The target was the addiction module toxin RelE from Actinomycetaceae.

Target sequence: MWIFQFHETGCKAVFKKFAPQQALLEDAITHALNAQLETDFVKTKLASRRTFEGLKVYECRVNTGKLPALRVAFTVRDRTVTVVYLSNHIQKSDFTHEIEAFLK

Starting nanobody, numbered sequentially along its chain: EVQLQASGGGLVQPGGSLRLSCAASGIVSSIMIMSWYRQAPGKQREVVATIFRSGSTKYQDSVEGRFTISRDMAKNTVYLQMNSLKPEDTAVYFCNAVTQGDDITFYWGQGTQVTVSS

This is the structural model for those sequences.
Amino acid sequence: MWIFQFHETGCKAVFKKFAPQQALLEDAITHALNAQLETDFVKTKLASRRTFEGLKVYECRVNTGKLPALRVAFTVRDRTVTVVYLSNHIQKSDFTHEIEAFLK
Amino acid sequence: EVQLQASGGGLVQPGGSLRLSCAASGIVSSIMIMSWYRQAPGKQREVVATIFRSGSTKYQDSVEGRFTISRDMAKNTVYLQMNSLKPEDTAVYFCNAVTQGDDITFYWGQGTQVTVSS
């Protein structure tokens, strides 16, 4: 069984911006990451060369069709997935700038 | 892209059974998991059952033992066998597929009404 956590600081801006929908966003992100974990991580891209607490940081874009699309940065350790950063700026260049500032 | 066609809803007495079908078409090789969601009036849409590409399944606690998700790989179709239906199972049921590609994208079928009533 996989455990999912959302980093307080890295997810705060998106959760505050979409506060009425926070539970739905968490569920959707979790569902999307479960799909990724059960099939294969092999093609999941790194968000940056920088690490978060010593762990590689992966990224994906999640498009639910019902809620705003998001870019998601996450780490994996010991069957725990930690969402370390969320952004509603879905352009790759914007997200790269944001995540590298966050991870510095 | 993926299109989903859900069917099989209806009206049934408590204790009865129904079988929902969800046929997938389009770029079906990109589908990683398929799920059934349900939404009762005034409630949030919730996942009921999921089947993974591996064949593994996962169920909401309230339906485990009563509902069975399965698939026909040749027809790209997923089924939800619903047994021992209760009034609390009344909802619109939606088929969902999650694909991998450039983005992790959700695709939704049209809802099919399930009503469990005397």

All structures and binding effects described here were predicted, and none was measured.

The first design combined S35->Y, I104->M and F106->Y in the binder, and predicted binding was greatly reduced. In the starting nanobody, S35 hydrogen-bonded to target H31, I104 lay against target A32, Q36 and C60, and F106 against target A28, H31, A32 and T64. The variant could not be placed reliably, and no single swap could be blamed. The starting nanobody remained the parent, the best design so far.

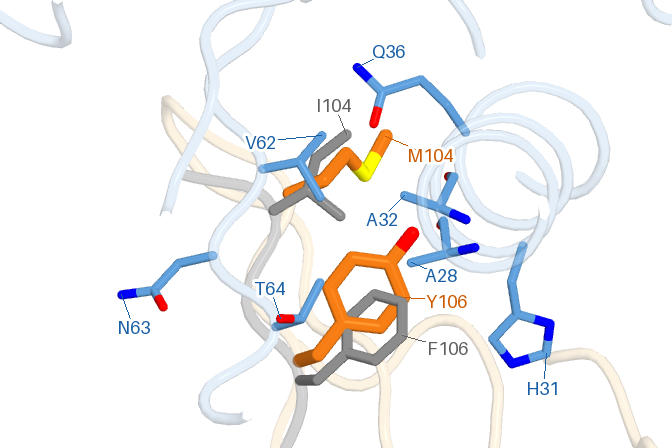
The F106->Y and I104->M swaps on the parent's pose near target A28, H31, A32 and Q36, with old side chains gray, new ones orange and target residues blue. Dashes in these pictures mark polar contacts in a single prediction; the text counts only contacts that most of the models share.

F106->Y alone was far inferior by the score. The parent's phenylalanine, in CDR3, sat between a target helix and T64, while the tyrosine version had no dependable pose. The added hydroxyl may have found neither room nor a partner beside target A28 and A32.

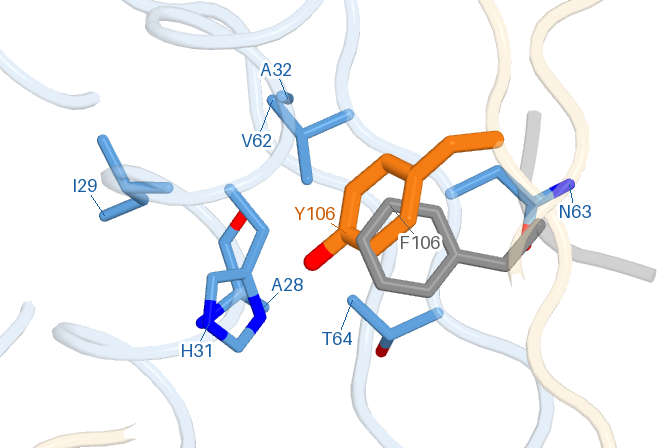
F106->Y beside target A28, H31, A32 and T64.

With R53->K in CDR2, predicted binding was essentially unchanged, and the parent was kept. The arginine had no steady contact and the lysine only grazed target E38, so exchanging these positive side chains probably put little at stake.

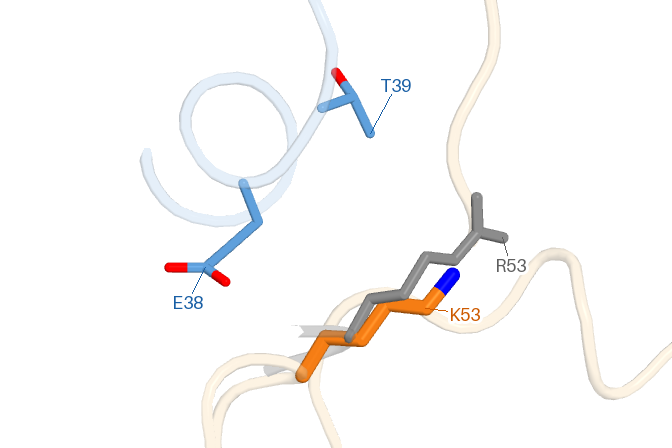
R53->K with target E38 and T39.

The neighboring swap, F52->D, made the modelled interaction weaker. F52 had rested on target N34 and E38, and the new design's placement was uncertain. Aspartate removed a broad packing surface and would have brought a negative charge toward target E38, and either could explain the loss.

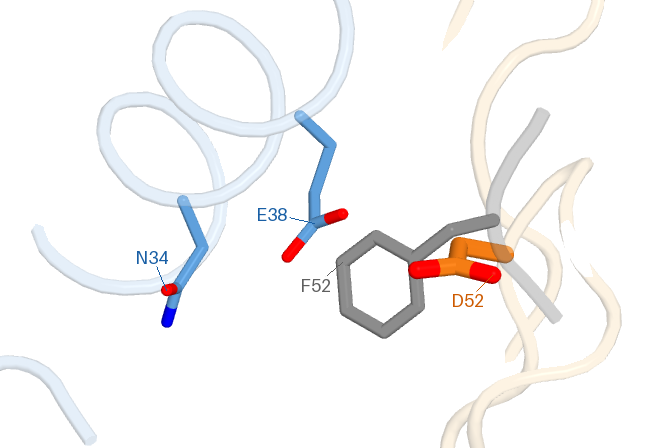
F52->D with target N34 and E38.

I33->R in CDR1 sharply reduced predicted binding. Isoleucine had fitted against H31 and A35 on the target helix, whereas arginine gave no trustworthy pose. A long, charged side chain was probably hard to accommodate so close to the helix.

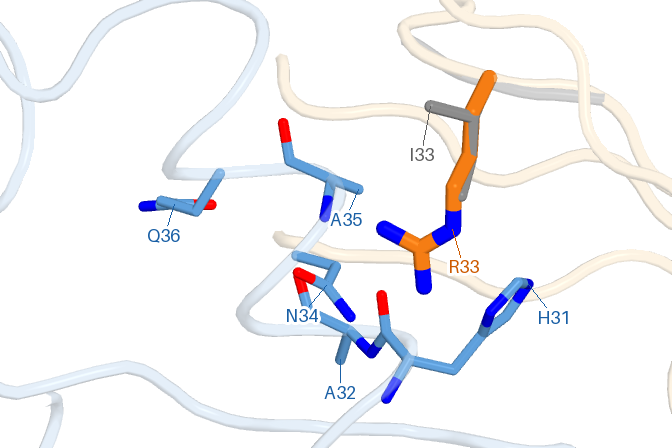
I33->R on the parent's pose, near target H31, N34 and A35.

After F106->L, the modelled interaction became much stronger, and this design became the parent. Leucine gave up target A32 but kept the contacts with A28, H31 and T64 and the backbone hydrogen bond to N63. Elsewhere, binder Y37 gained a hydrogen bond to target D27, and binder V98 reached target H31. The smaller nonpolar side chain may have let nearby residues settle against the helix.

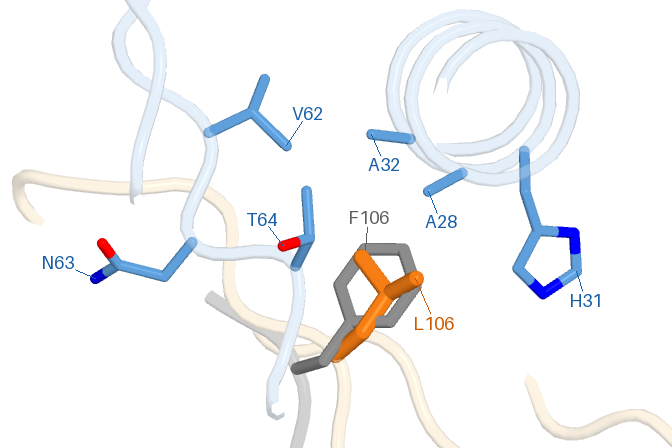
F106->L among target A28, H31, A32 and T64.

The design with I104->V in CDR3 was far inferior by the score to its new parent. Valine still met target A32 and Q36 and kept the backbone hydrogen bonds to R61 and N63, but no longer reached C60. The bond from binder Y37 to target D27 also disappeared. Shortening this side chain with leucine already at 106 may have left the packing too loose.

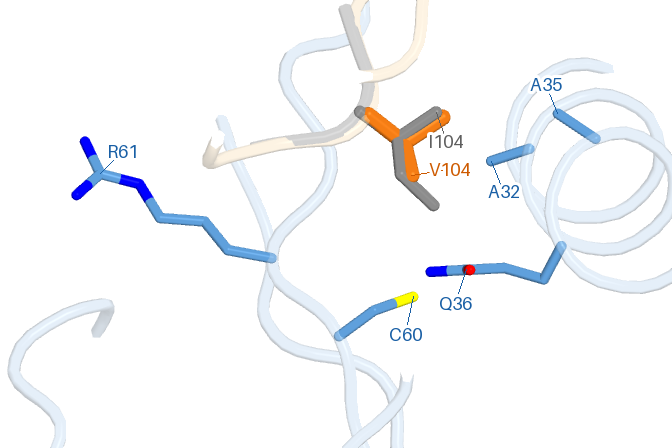
I104->V near target A32, Q36 and C60.

Together, F52->M, S54->R and I104->V reduced predicted binding. Methionine lay against target E38, as phenylalanine had. Where S54 had no lasting contact, arginine hydrogen-bonded to target E38 and formed a salt bridge with D40. Valine kept target C60 this time, and binder I33 gained target N34. These contacts did not explain the decline, and the parent stayed.

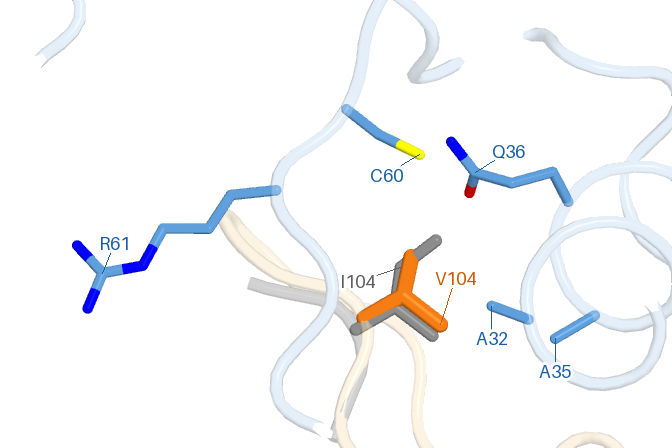
I104->V from the combined design, with target A32, Q36 and C60.

L106->E left the modelled interaction much weaker. Leucine had nestled against target A28, H31 and T64, but no reliable pose emerged with glutamate. Burying a charge in this largely nonpolar spot was probably costly.

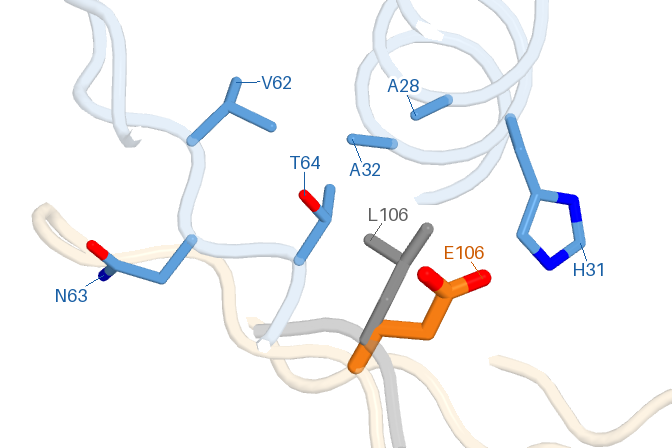
L106->E beside target A28, H31 and T64.

The next design carried S54->R, I104->V and L106->F, and predicted binding improved. Unlike serine, R54 hydrogen-bonded to the backbone of target L37 and E38 and formed salt bridges with E38 and D40, a good chemical match for this acidic patch. V104 kept the isoleucine's contacts, and the restored F106 regained target A32. Binder F52, R53 and D102 picked up target N34, E38 and K45, respectively, while binder Y37 lost contacts with target D27 and H31, and binder N96 lost its hydrogen bond to that histidine.

The arginine was a plausible contributor, and the larger F106 may have compensated for the smaller V104, but neither effect was isolated here. This design became the parent, differing from the start by S54->R and I104->V.

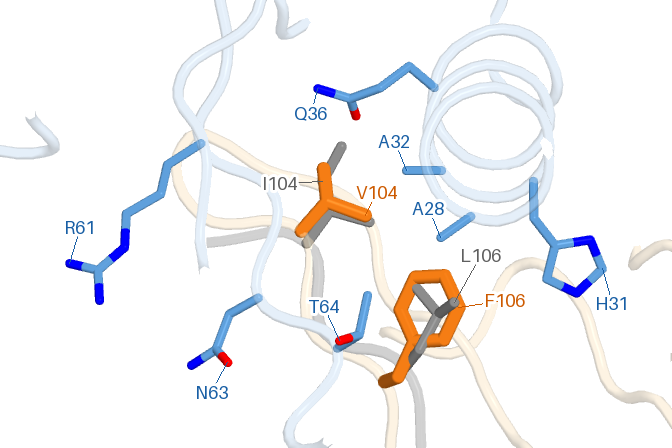
I104->V and L106->F with target A28, H31, A32, Q36 and N63.

Predicted binding fell with I33->S. Isoleucine had covered target H31, N34 and A35, whereas serine only brushed H31 and A35. Binder M32 shifted from target E38 toward Q36 and T39, binder R53 lost target E38, and binder Y37 gained a hydrogen bond to target H31. Taken with the earlier arginine swap, this suggested that position 33 needed moderate nonpolar bulk.

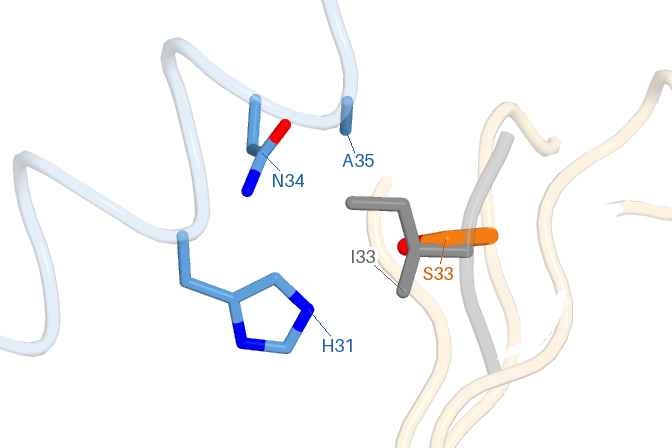
I33->S facing target H31, N34 and A35.

Combining R53->K, R54->I and V104->F gave a design far inferior by the score. In the parent, both arginines engaged target E38, and V104 sat against target A32, Q36 and C60. The variant had no convincing pose. Isoleucine could not form the salt bridges of R54, and phenylalanine may have crowded the valine's site, but the effects could not be separated.

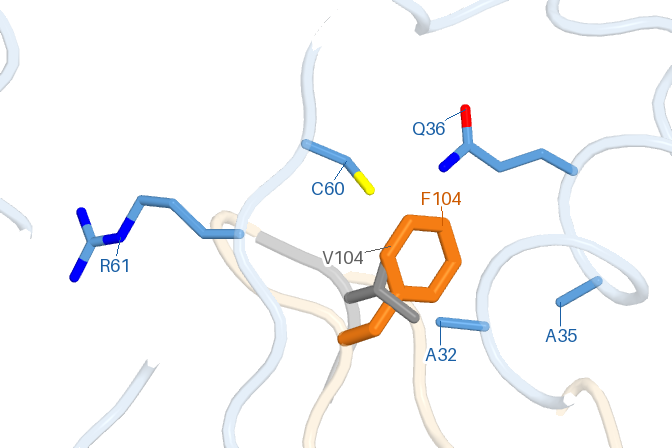
V104->F near target A32, Q36 and C60.

R54->Y on its own greatly weakened the modelled interaction. Tyrosine still leaned on target E38 but lost the salt bridges to E38 and D40 and the hydrogen bonds to L37 and E38. Binder R53 also lost its packing there, and new hydrogen bonds from binder Y37 and N96 to target H31 did not compensate. This supported a role for the charge and hydrogen-bond donors of arginine.

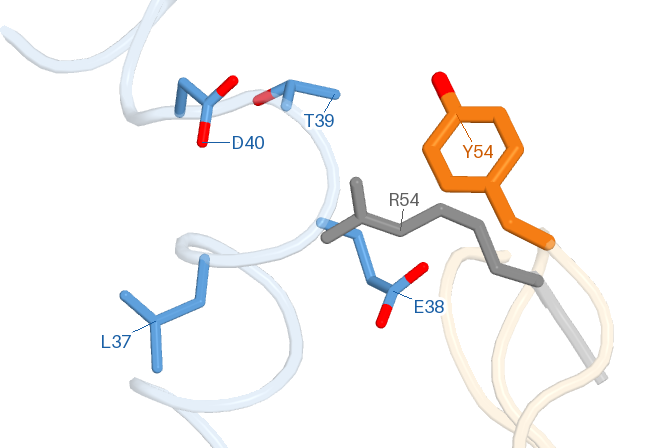
R54->Y with target L37, E38 and D40.

D103->I in CDR3 made no clear difference to predicted binding and was not kept. Both side chains lay against target R61, suggesting that a negative charge was dispensable here in this parent.

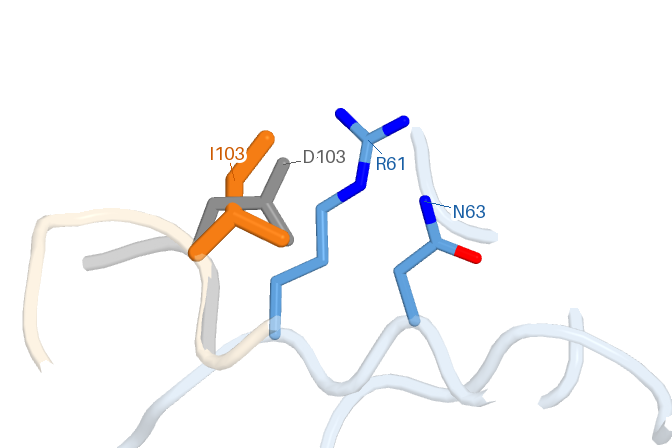
D103->I beside target R61 and N63.

With N96->L, the design was superior by the score and became the parent. Both asparagine and leucine only skimmed target H31, so direct contact did not explain the gain. Binder Y37, however, now lay against target D27 and hydrogen-bonded to both D27 and H31, while binder V98, D102 and V104 lost target A35, K45 and C60, respectively. Leucine may have acted indirectly, by changing how the framework met the helix.

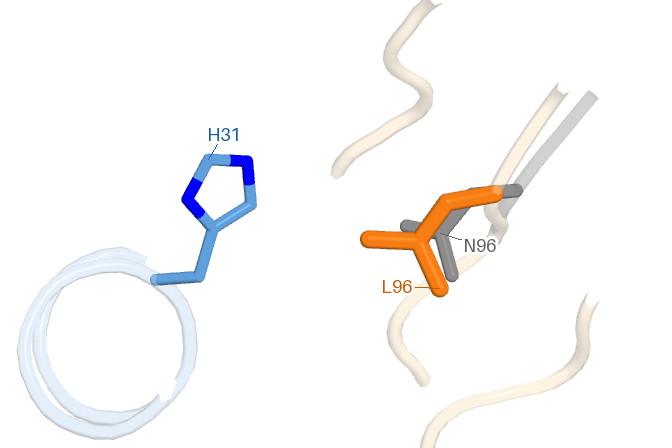
N96->L next to target H31.

R53->Y, Q100->I and D103->R together left predicted binding about level. Tyrosine engaged target E38 more fully than arginine had, through packing and a backbone hydrogen bond. I100 lost the glutamine's hydrogen bonds to target Q36 and T39 but rested on A35 and T39. R103 replaced a salt bridge to target R61 with a close approach of like charges. Gains and losses may have cancelled, and the parent was retained.

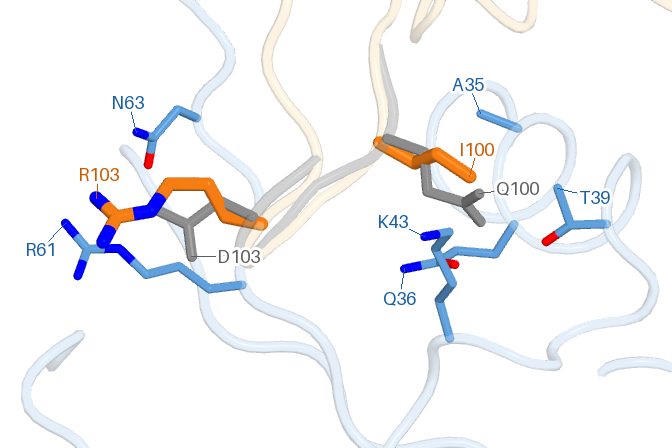
Q100->I and D103->R with target A35, Q36, T39, R61 and N63.

The best design overall carried S54->R, N96->L and I104->V. It was far superior to the start by the score, and its interface was predicted with confidence.

Final sequence: EVQLQASGGGLVQPGGSLRLSCAASGIVSSIMIMSWYRQAPGKQREVVATIFRRGSTKYQDSVEGRFTISRDMAKNTVYLQMNSLKPEDTAVYFCLAVTQGDDVTFYWGQGTQVTVSS

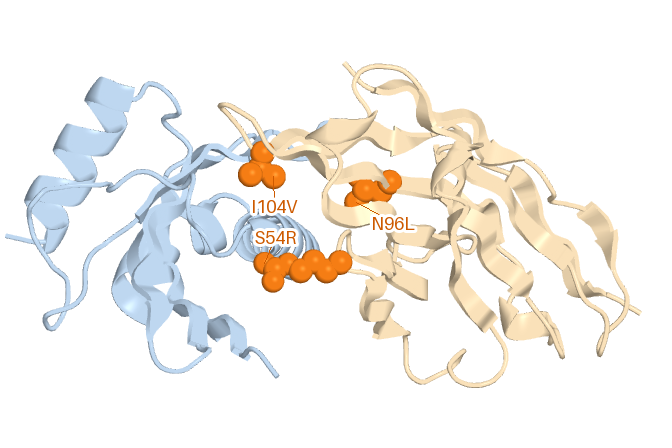
The whole final complex, with the target pale blue, the binder pale orange and side chains that differ from the start as orange spheres.

Overall, the predictions favored a binder that laid nonpolar side chains along the target helix from A28 to Q36, while its CDR3 backbone at 104 and 106 paired with target R61 and N63. Binder position 33 did best with isoleucine, and 106 with phenylalanine or leucine. The choice at 104 depended on context: isoleucine was much better than valine beside L106, yet valine served in the best design alongside F106 and R54.

Around this core, the predictions favored arginine at binder 54 facing target E38 and D40, phenylalanine at 52 against target N34 and E38, and leucine at 96. Binder S35 and Y37 supplied hydrogen bonds to target H31, with Y37 also reaching target D27. Binder positions 53 and 103 tolerated change. The swaps to avoid were tyrosine or glutamate at 106, arginine or serine at 33, aspartate at 52, and tyrosine in place of R54.